Engineer: The target is a MobA/MobL domain-containing protein from Bacillota: MAIYHLSLKTISRSKGQSAVASSAYRSGSKLKDRETGETKDFTKKHGVAYSEIQLPPQAPAEYRDREVLWNAVQDKESKSNAQLAREVEVALPAELDRETQKKLVHDYVQQNFVDRGMCADWSIHDKEDGNPHAHIMLTTRAIKKTVRGRRNRRAPTY

The starting design is an 85-residue minibinder: QSKKEKKKILKIYKLMLSALLQAIKASRGGKDEDEFLTKDVTITFYFDDGNILVVATIKNADDDDDEEVIIIKIKEDDEDDDDDD

Structure prediction before any mutation:
Amino acid sequence: MAIYHLSLKTISRSKGQSAVASSAYRSGSKLKDRETGETKDFTKKHGVAYSEIQLPPQAPAEYRDREVLWNAVQDKESKSNAQLAREVEVALPAELDRETQKKLVHDYVQQNFVDRGMCADWSIHDKEDGNPHAHIMLTTRAIKKTVRGRRNRRAPTY
Amino acid sequence: QSKKEKKKILKIYKLMLSALLQAIKASRGGKDEDEFLTKDVTITFYFDDGNILVVATIKNADDDDDEEVIIIKIKEDDEDDDDDD
Repeated sequence: MAIYHLSLKTISRSKGQSAVASSAYRSGSKLKDRETGETKDFTKKHGVAYSEIQLPPQAPAEYRDREVLWNAVQDKESKSNAQLAREVEVALPAELDRETQKKLVHDYVQQNFVDRGMCADWSIHDKEDGNPHAHIMLTTRAIKKTVRGRRNRRAPTY
Repeated sequence: QSKKEKKKILKIYKLMLSALLQAIKASRGGKDEDEFLTKDVTITFYFDDGNILVVATIKNADDDDDEEVIIIKIKEDDEDDDDDD
């Protein structure tokens, strides 16, 4: 019998969470949280096998920098109970090679989230315990083209 | 890994990913974008002797009282197993 887990969860201020800290941890990066002035440094974390940001074509190119992206999100989502990101966690088949795993995650993220205007920041974790998995952080709002003098009420521009 | 084994694994994985979207749509009041953004979903797949049991828990992100559990049983019997190479 084989068992696979998948979850979709929020990253929210009401849970005491930070999008910058969450992204730094998932990607094994050093990012400054400009809201608090704190630097979150997970560069010595083991088991981060791959990380990638996928953007819709209308997104500012600077959002390929995790620090820029997630600080922009936190600036926009300022309520004390704001949902800062959605996270998909999905088990990866350990039997597949890394390139196949990357392609599966990439295509899933593109087809279901980025094509809908969300920015995605995802990482593959593998601690060589037979349980590789992906963490996919998604913006909660879609990036849309700004029409002169008008804003989409559900998908504000970051 | 053999080509046939990779093909089976990819089919299973695509089923897992498709089930996430279906579970979101099947939740109470199932609506497109708004429902996706507000729901927490956990899905577990159990694979045993050509049987697939899918257990999905769906709830609003801010409301622990409002939980739905969806159970789907799937038999894995119509598979194109032939190897053309």

Where do they meet?

Analyst: The binder's first strand pairs with the target strand running from Ala2 to Leu8. Its first helix covers a largely hydrophobic patch that includes target Pro93, Leu104 and Tyr108, and the connecting loop passes target Arg86. All the structures and binding effects here come from computational prediction, with no laboratory measurement.

Engineer: If glycine in place of the binder's loop residue Phe36 were the only change, would predicted binding stay the same?

Analyst: Yes, about the same, so the starting design remains the current lead. Phe36 rests against target Leu8, Phe113 and Met118, whereas glycine only grazes Gln83. Binder Leu20 and Ile24 pick up contacts with target Tyr108 and Phe113, which may compensate.

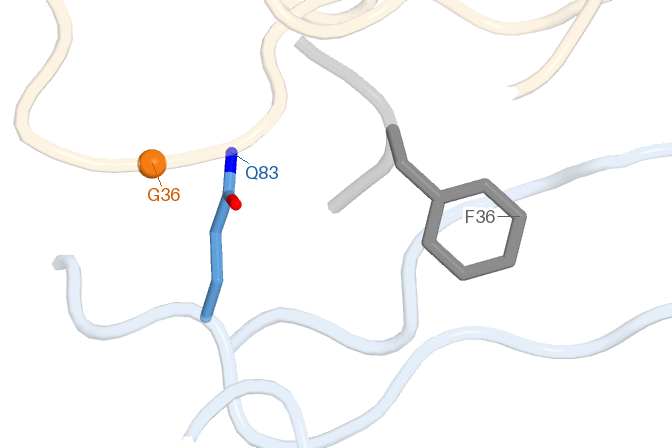
Glycine in place of Phe36 near target Gln83, with the old binder overlaid on the new pose; close-ups show old side chains in gray, new ones in orange and target residues in blue. Dashes in these pictures mark polar contacts in a single prediction; the discussion ignores those that don't recur across predictions.

Engineer: Could proline in place of loop residue Thr38, with isoleucine in place of strand residue Tyr46, cost the binder some grip?

Analyst: No, the predicted grip stays much as before, and neither is kept. Isoleucine covers target Met1 and Ile3 as tyrosine does, and proline, like threonine, only skims the target. Binder Asp40 gains a salt bridge to target Lys15, while the loop loses a hydrogen bond to Arg86.

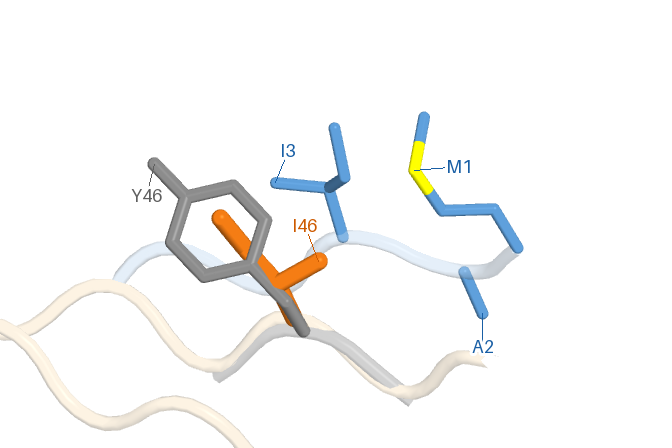
Isoleucine in place of Tyr46, with target Met1, Ala2 and Ile3.

Engineer: Might histidine in place of Tyr46 be expected to bind more poorly?

Analyst: Yes, poorer binding is expected, and it is dropped. The prediction gives no reliable placement, so there are no new contacts to read. Histidine is more polar and may be a poorer partner for the hydrophobic target Met1 and Ile3.

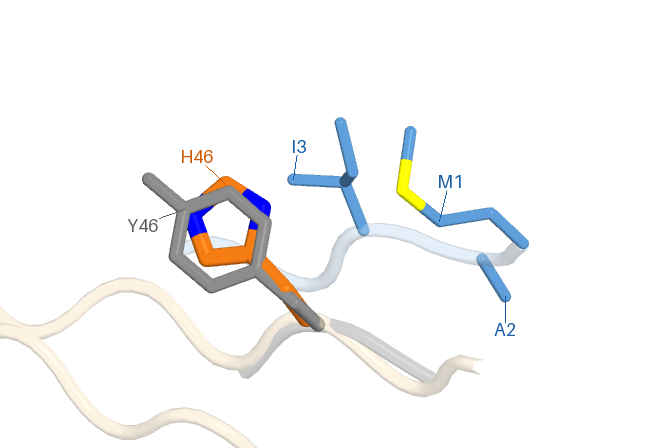
Histidine in place of Tyr46, with target Met1, Ala2 and Ile3.

Engineer: Does arginine in place of helix residue Ile12, with proline in place of Thr38, improve binding?

Analyst: Yes, predicted binding goes up, and this becomes the current lead. Ile12 has no consistent target contact, and arginine merely brushes Ala2. Pro38 lies lightly against target Thr10 and Gln83. Binder Met16 now reaches target Leu6 and Ile24 reaches Phe113, though the loop loses some contacts. This does not clearly explain the gain, and neither substitution can take the credit alone.

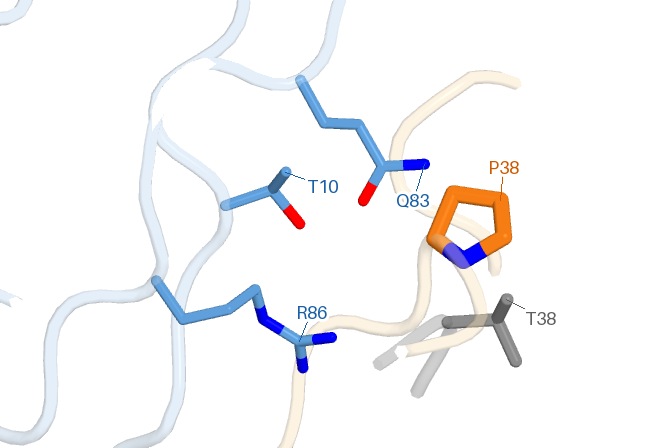
Proline in place of Thr38, with target Thr10, Gln83 and Arg86.

Engineer: How does glutamate in place of Met16, in the helix, fare against the current lead?

Analyst: It fares worse in the prediction and is discarded. Methionine nestles against target Tyr4 and Leu6, while glutamate keeps only a faint touch on Leu6. A carboxylate probably gives up too much water there and gets little back.

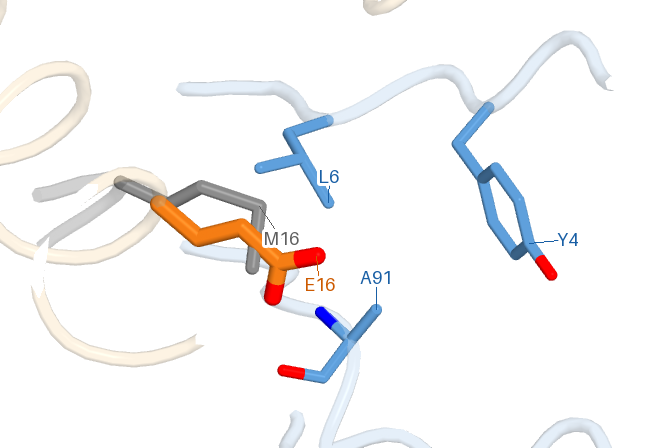
Glutamate in place of Met16, with target Tyr4, Leu6 and Ala91.

Engineer: Is tyrosine in place of strand residue Phe47 a gain or a loss?

Analyst: Seemingly a loss, as modelled, so phenylalanine stays. Phe47 forms a backbone hydrogen bond with target Ala2 and leans on Tyr4. Tyrosine bonds to Met1 and leans on Ile3 instead, and binder Thr44 loses its packing against target His5. The added hydroxyl may not fit, displacing this end of the strand.

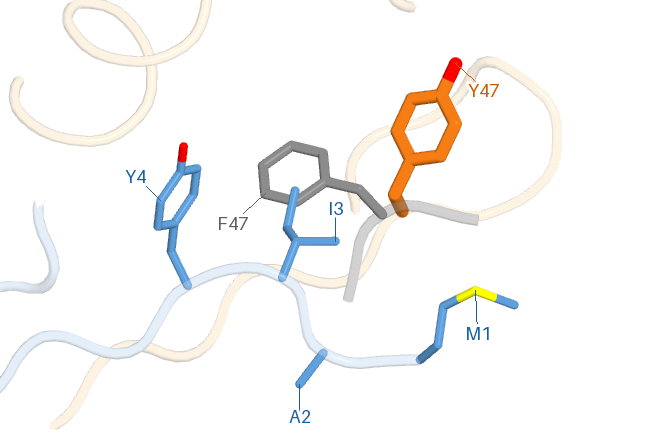
Tyrosine in place of Phe47, with target Met1, Ala2, Ile3 and Tyr4.

Engineer: With tyrosine in place of helix residue Leu10 as the only difference, would binding hold steady?

Analyst: Yes, it is predicted to, and the current lead stands. Leucine grazes target Leu96 and Leu104, and the larger ring sits more firmly on Leu104. However, binder Leu17 loses its backbone hydrogen bond to target Tyr108 and Leu20 leaves Val88, perhaps cancelling any benefit.

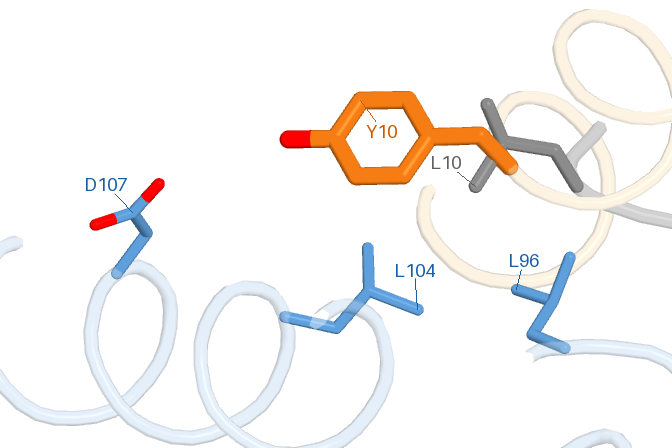
Tyrosine in place of Leu10, with target Leu96, Leu104 and Asp107.

Engineer: Could glutamine in place of Leu20, further along that helix, loosen the grip?

Analyst: Yes, the modelled grip loosens, so leucine stays. Leucine fits against target Leu6 and Val88. Glutamine keeps Leu6 and hydrogen-bonds to Tyr108, but loses Val88, and binder Leu17 loses its own bond to Tyr108. A new hydrogen bond apparently does not pay for putting an amide among hydrophobic side chains.

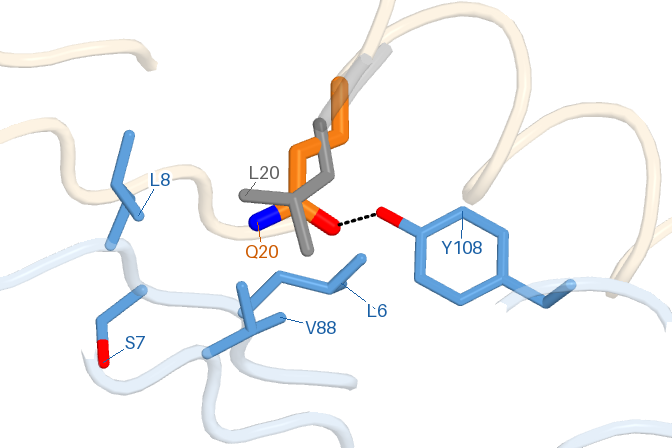
Glutamine in place of Leu20, with target Leu6, Ser7, Leu8, Val88 and Tyr108.

Engineer: Might histidine in place of Phe36 bind more poorly?

Analyst: No, predicted binding is similar, and it is not adopted. In the current lead, Phe36 contacts target Arg86, Met118 and Thr140; histidine only brushes Gln83. The loop loses backbone hydrogen bonds to Arg86, while binder Ser27 gains a hydrogen bond to it. As with glycine, the interface seems able to rearrange.

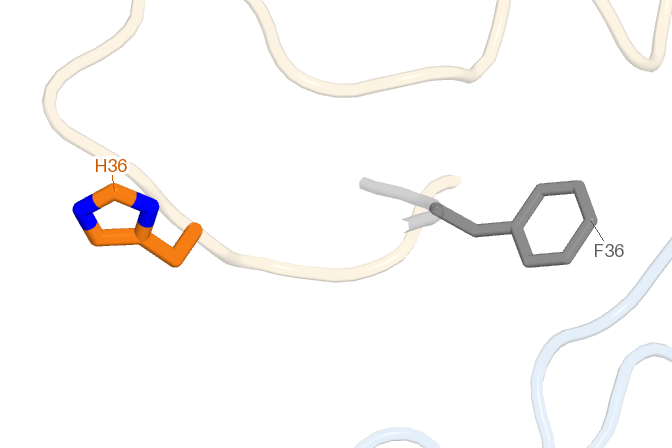
Histidine in place of Phe36, with the old binder overlaid on the new pose and no target residue close enough to draw.

Engineer: Does alanine in place of helix residue Tyr13 make it bind better?

Analyst: Yes, computed binding rises, making this the current lead. Tyrosine spans target Val90, Leu92, Pro93 and Leu104, and alanine retains only Pro93. Yet binder Leu17 now meets target Leu104, and Leu21 meets Tyr108. The bulky ring may have been keeping the rest of the helix from settling in.

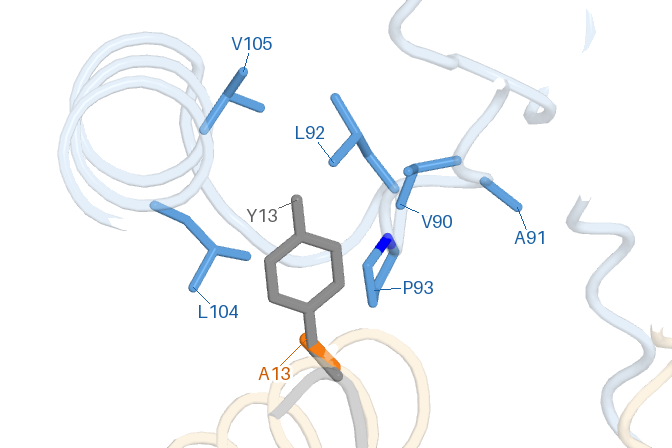
Alanine in place of Tyr13, with target Val90, Ala91, Leu92, Pro93, Leu104 and Val105.

Engineer: How does proline in place of Asp64, in a later loop, compare?

Analyst: It fares about equally in the prediction and is not kept. Neither residue has a lasting contact with the target, so losing the charge and stiffening the backbone here probably matter little.

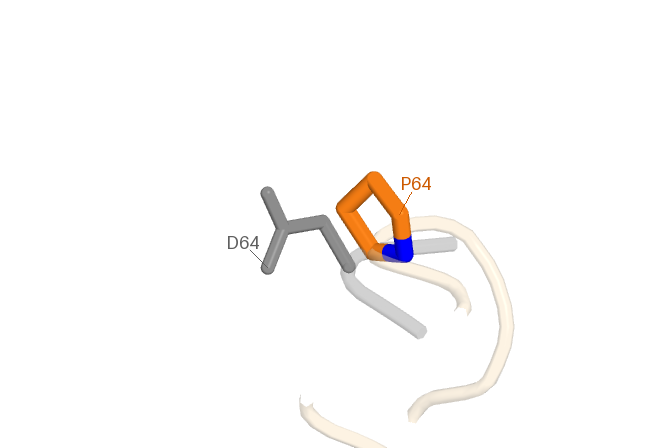
Proline in place of Asp64, with no target residue close enough to draw.

Engineer: Is isoleucine in place of Tyr46, now on its own, a gain or a loss?

Analyst: Seemingly a gain, as predicted, and it joins the current lead. Tyrosine at this stage contacts only target Ile3, whereas isoleucine also reaches Met1. Its branched, hydrophobic side chain suits a strand and these neighbours. It brought no gain alongside Pro38 in the earlier step, so the benefit may depend on the Arg12 or Ala13 added since.

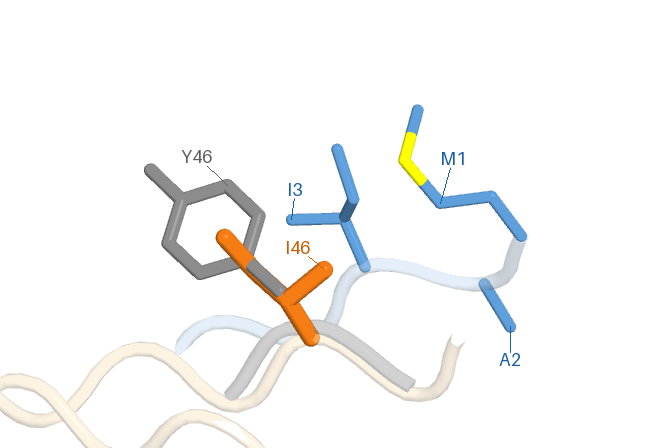
Isoleucine in place of Tyr46, with target Met1, Ala2 and Ile3.

Engineer: If only isoleucine in place of loop residue Leu37 differed, would binding remain the same?

Analyst: Yes, roughly the same in the prediction, so leucine stays. It just skims target Gln83 and Arg86, and isoleucine makes no stable contact. Binder Leu21 gains target Phe113, but binder Lys25 comes near the similarly charged target Arg116, which may offset that.

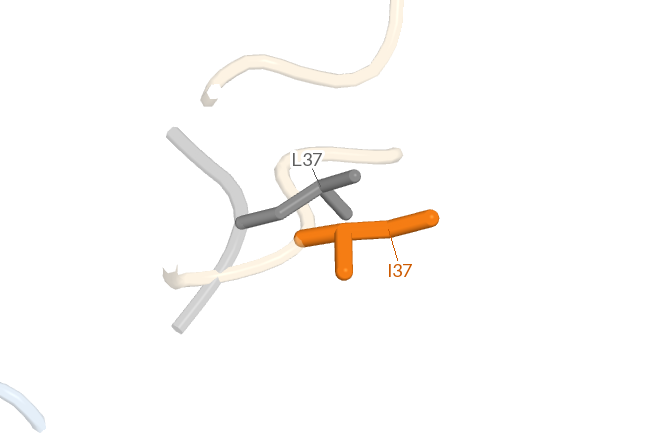
Isoleucine in place of Leu37, with no target residue close enough to draw.

Engineer: Could tyrosine in place of helix residue Lys6, with alanine in place of loop residue Asp80, cost some grip?

Analyst: No, the predicted grip is about unchanged, and both are left out. Lysine grazes target Glu95 and Leu96, while tyrosine lies on Leu96 and hydrogen-bonds to Asp97 and Thr100. Position 80 has no regular target contact either way. The added contacts do not explain the flat result.

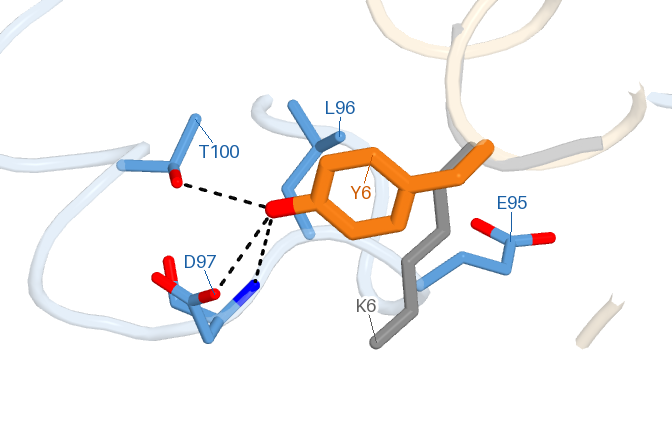
Tyrosine in place of Lys6, with target Glu95, Leu96, Asp97 and Thr100.

Engineer: Might valine in place of Ala19, in the helix, weaken binding?

Analyst: No, the prediction is similar, and the current lead holds. Neither side chain engages the target consistently, so the extra bulk seems to have nothing to fill.

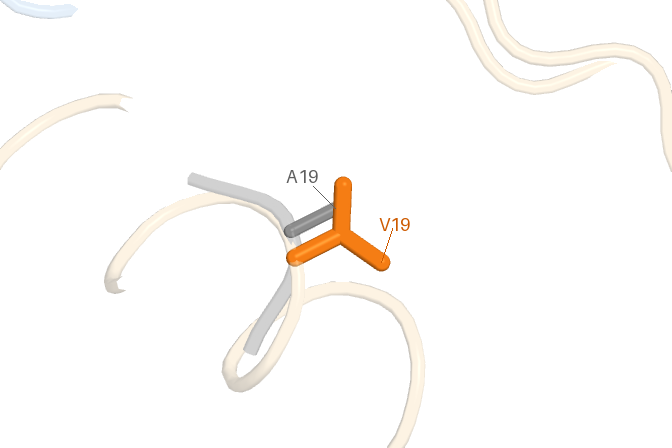
Valine in place of Ala19, with no target residue close enough to draw.

Engineer: Does tyrosine in place of Lys6 improve binding by itself?

Analyst: No, predicted binding stays about the same, so lysine remains. The contacts with target Leu96, Asp97 and Thr100 reappear, which suggests Ala80 was not masking a gain. These hydrogen bonds may simply replace bonds to water.

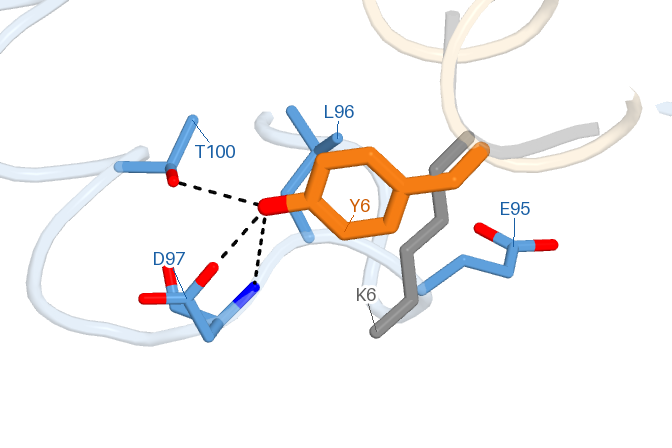
Tyrosine in place of Lys6 alone, with target Glu95, Leu96, Asp97 and Thr100.

Engineer: How does tyrosine in place of Lys6 fare with valine in place of loop residue Ala61?

Analyst: About equally, as modelled, and neither is carried forward. Tyrosine repeats its contacts, and valine presses against target Lys15, which alanine only brushes. Contact with a flexible loop lysine may be worth little.

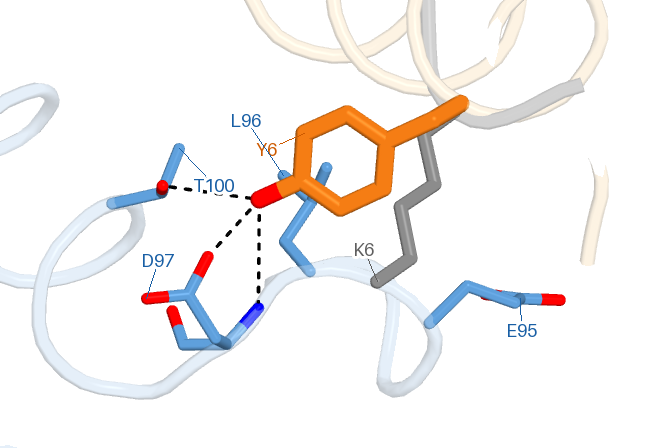
Tyrosine in place of Lys6, with target Glu95, Leu96, Asp97 and Thr100.

Engineer: Which design is best overall?

Analyst: The one carrying Arg12, Ala13, Pro38 and Ile46. It is predicted to bind far better than the start, with a confidently modelled interface: QSKKEKKKILKRAKLMLSALLQAIKASRGGKDEDEFLPKDVTITFIFDDGNILVVATIKNADDDDDEEVIIIKIKEDDEDDDDDD

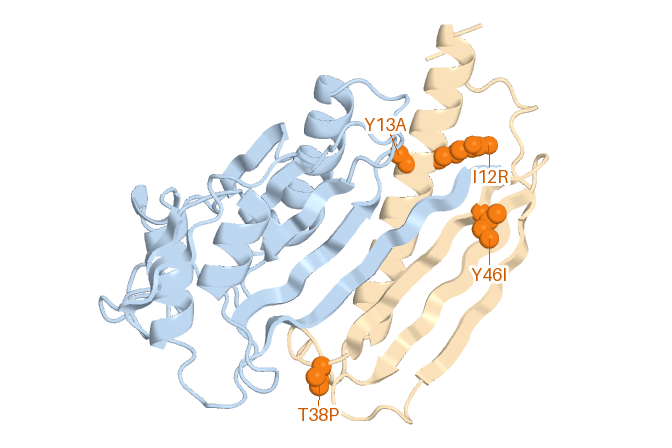
The final complex, with the target in pale blue, the binder in pale orange and side chains that differ from the start as orange spheres.

Engineer: What does this target want from a binder?

Analyst: The predictions favor a paired strand beside a closely seated hydrophobic helix. Binder Val41, Ile43, Phe45 and Phe47 form backbone hydrogen bonds with target Leu8, Leu6, Tyr4 and Ala2. Position 46 does best with isoleucine against target Met1 and Ile3, at least in the later design, and position 47 with phenylalanine against Tyr4.

In the helix, they favor a small residue at 13, over target Pro93, and hydrophobic side chains at 16 and 20, against target Tyr4, Leu6 and Val88. Binder Leu17, Leu21 and Ile24 extend that surface across target Leu104, Tyr108 and Phe113. Arg12 and Pro38 are supported only as a pair.

The substitutions to avoid are glutamate at 16, glutamine at 20, histidine at 46 and tyrosine at 47. Binder position 36 tolerates very different residues, and extra contacts at 6, 10 or 61 bring no predicted gain.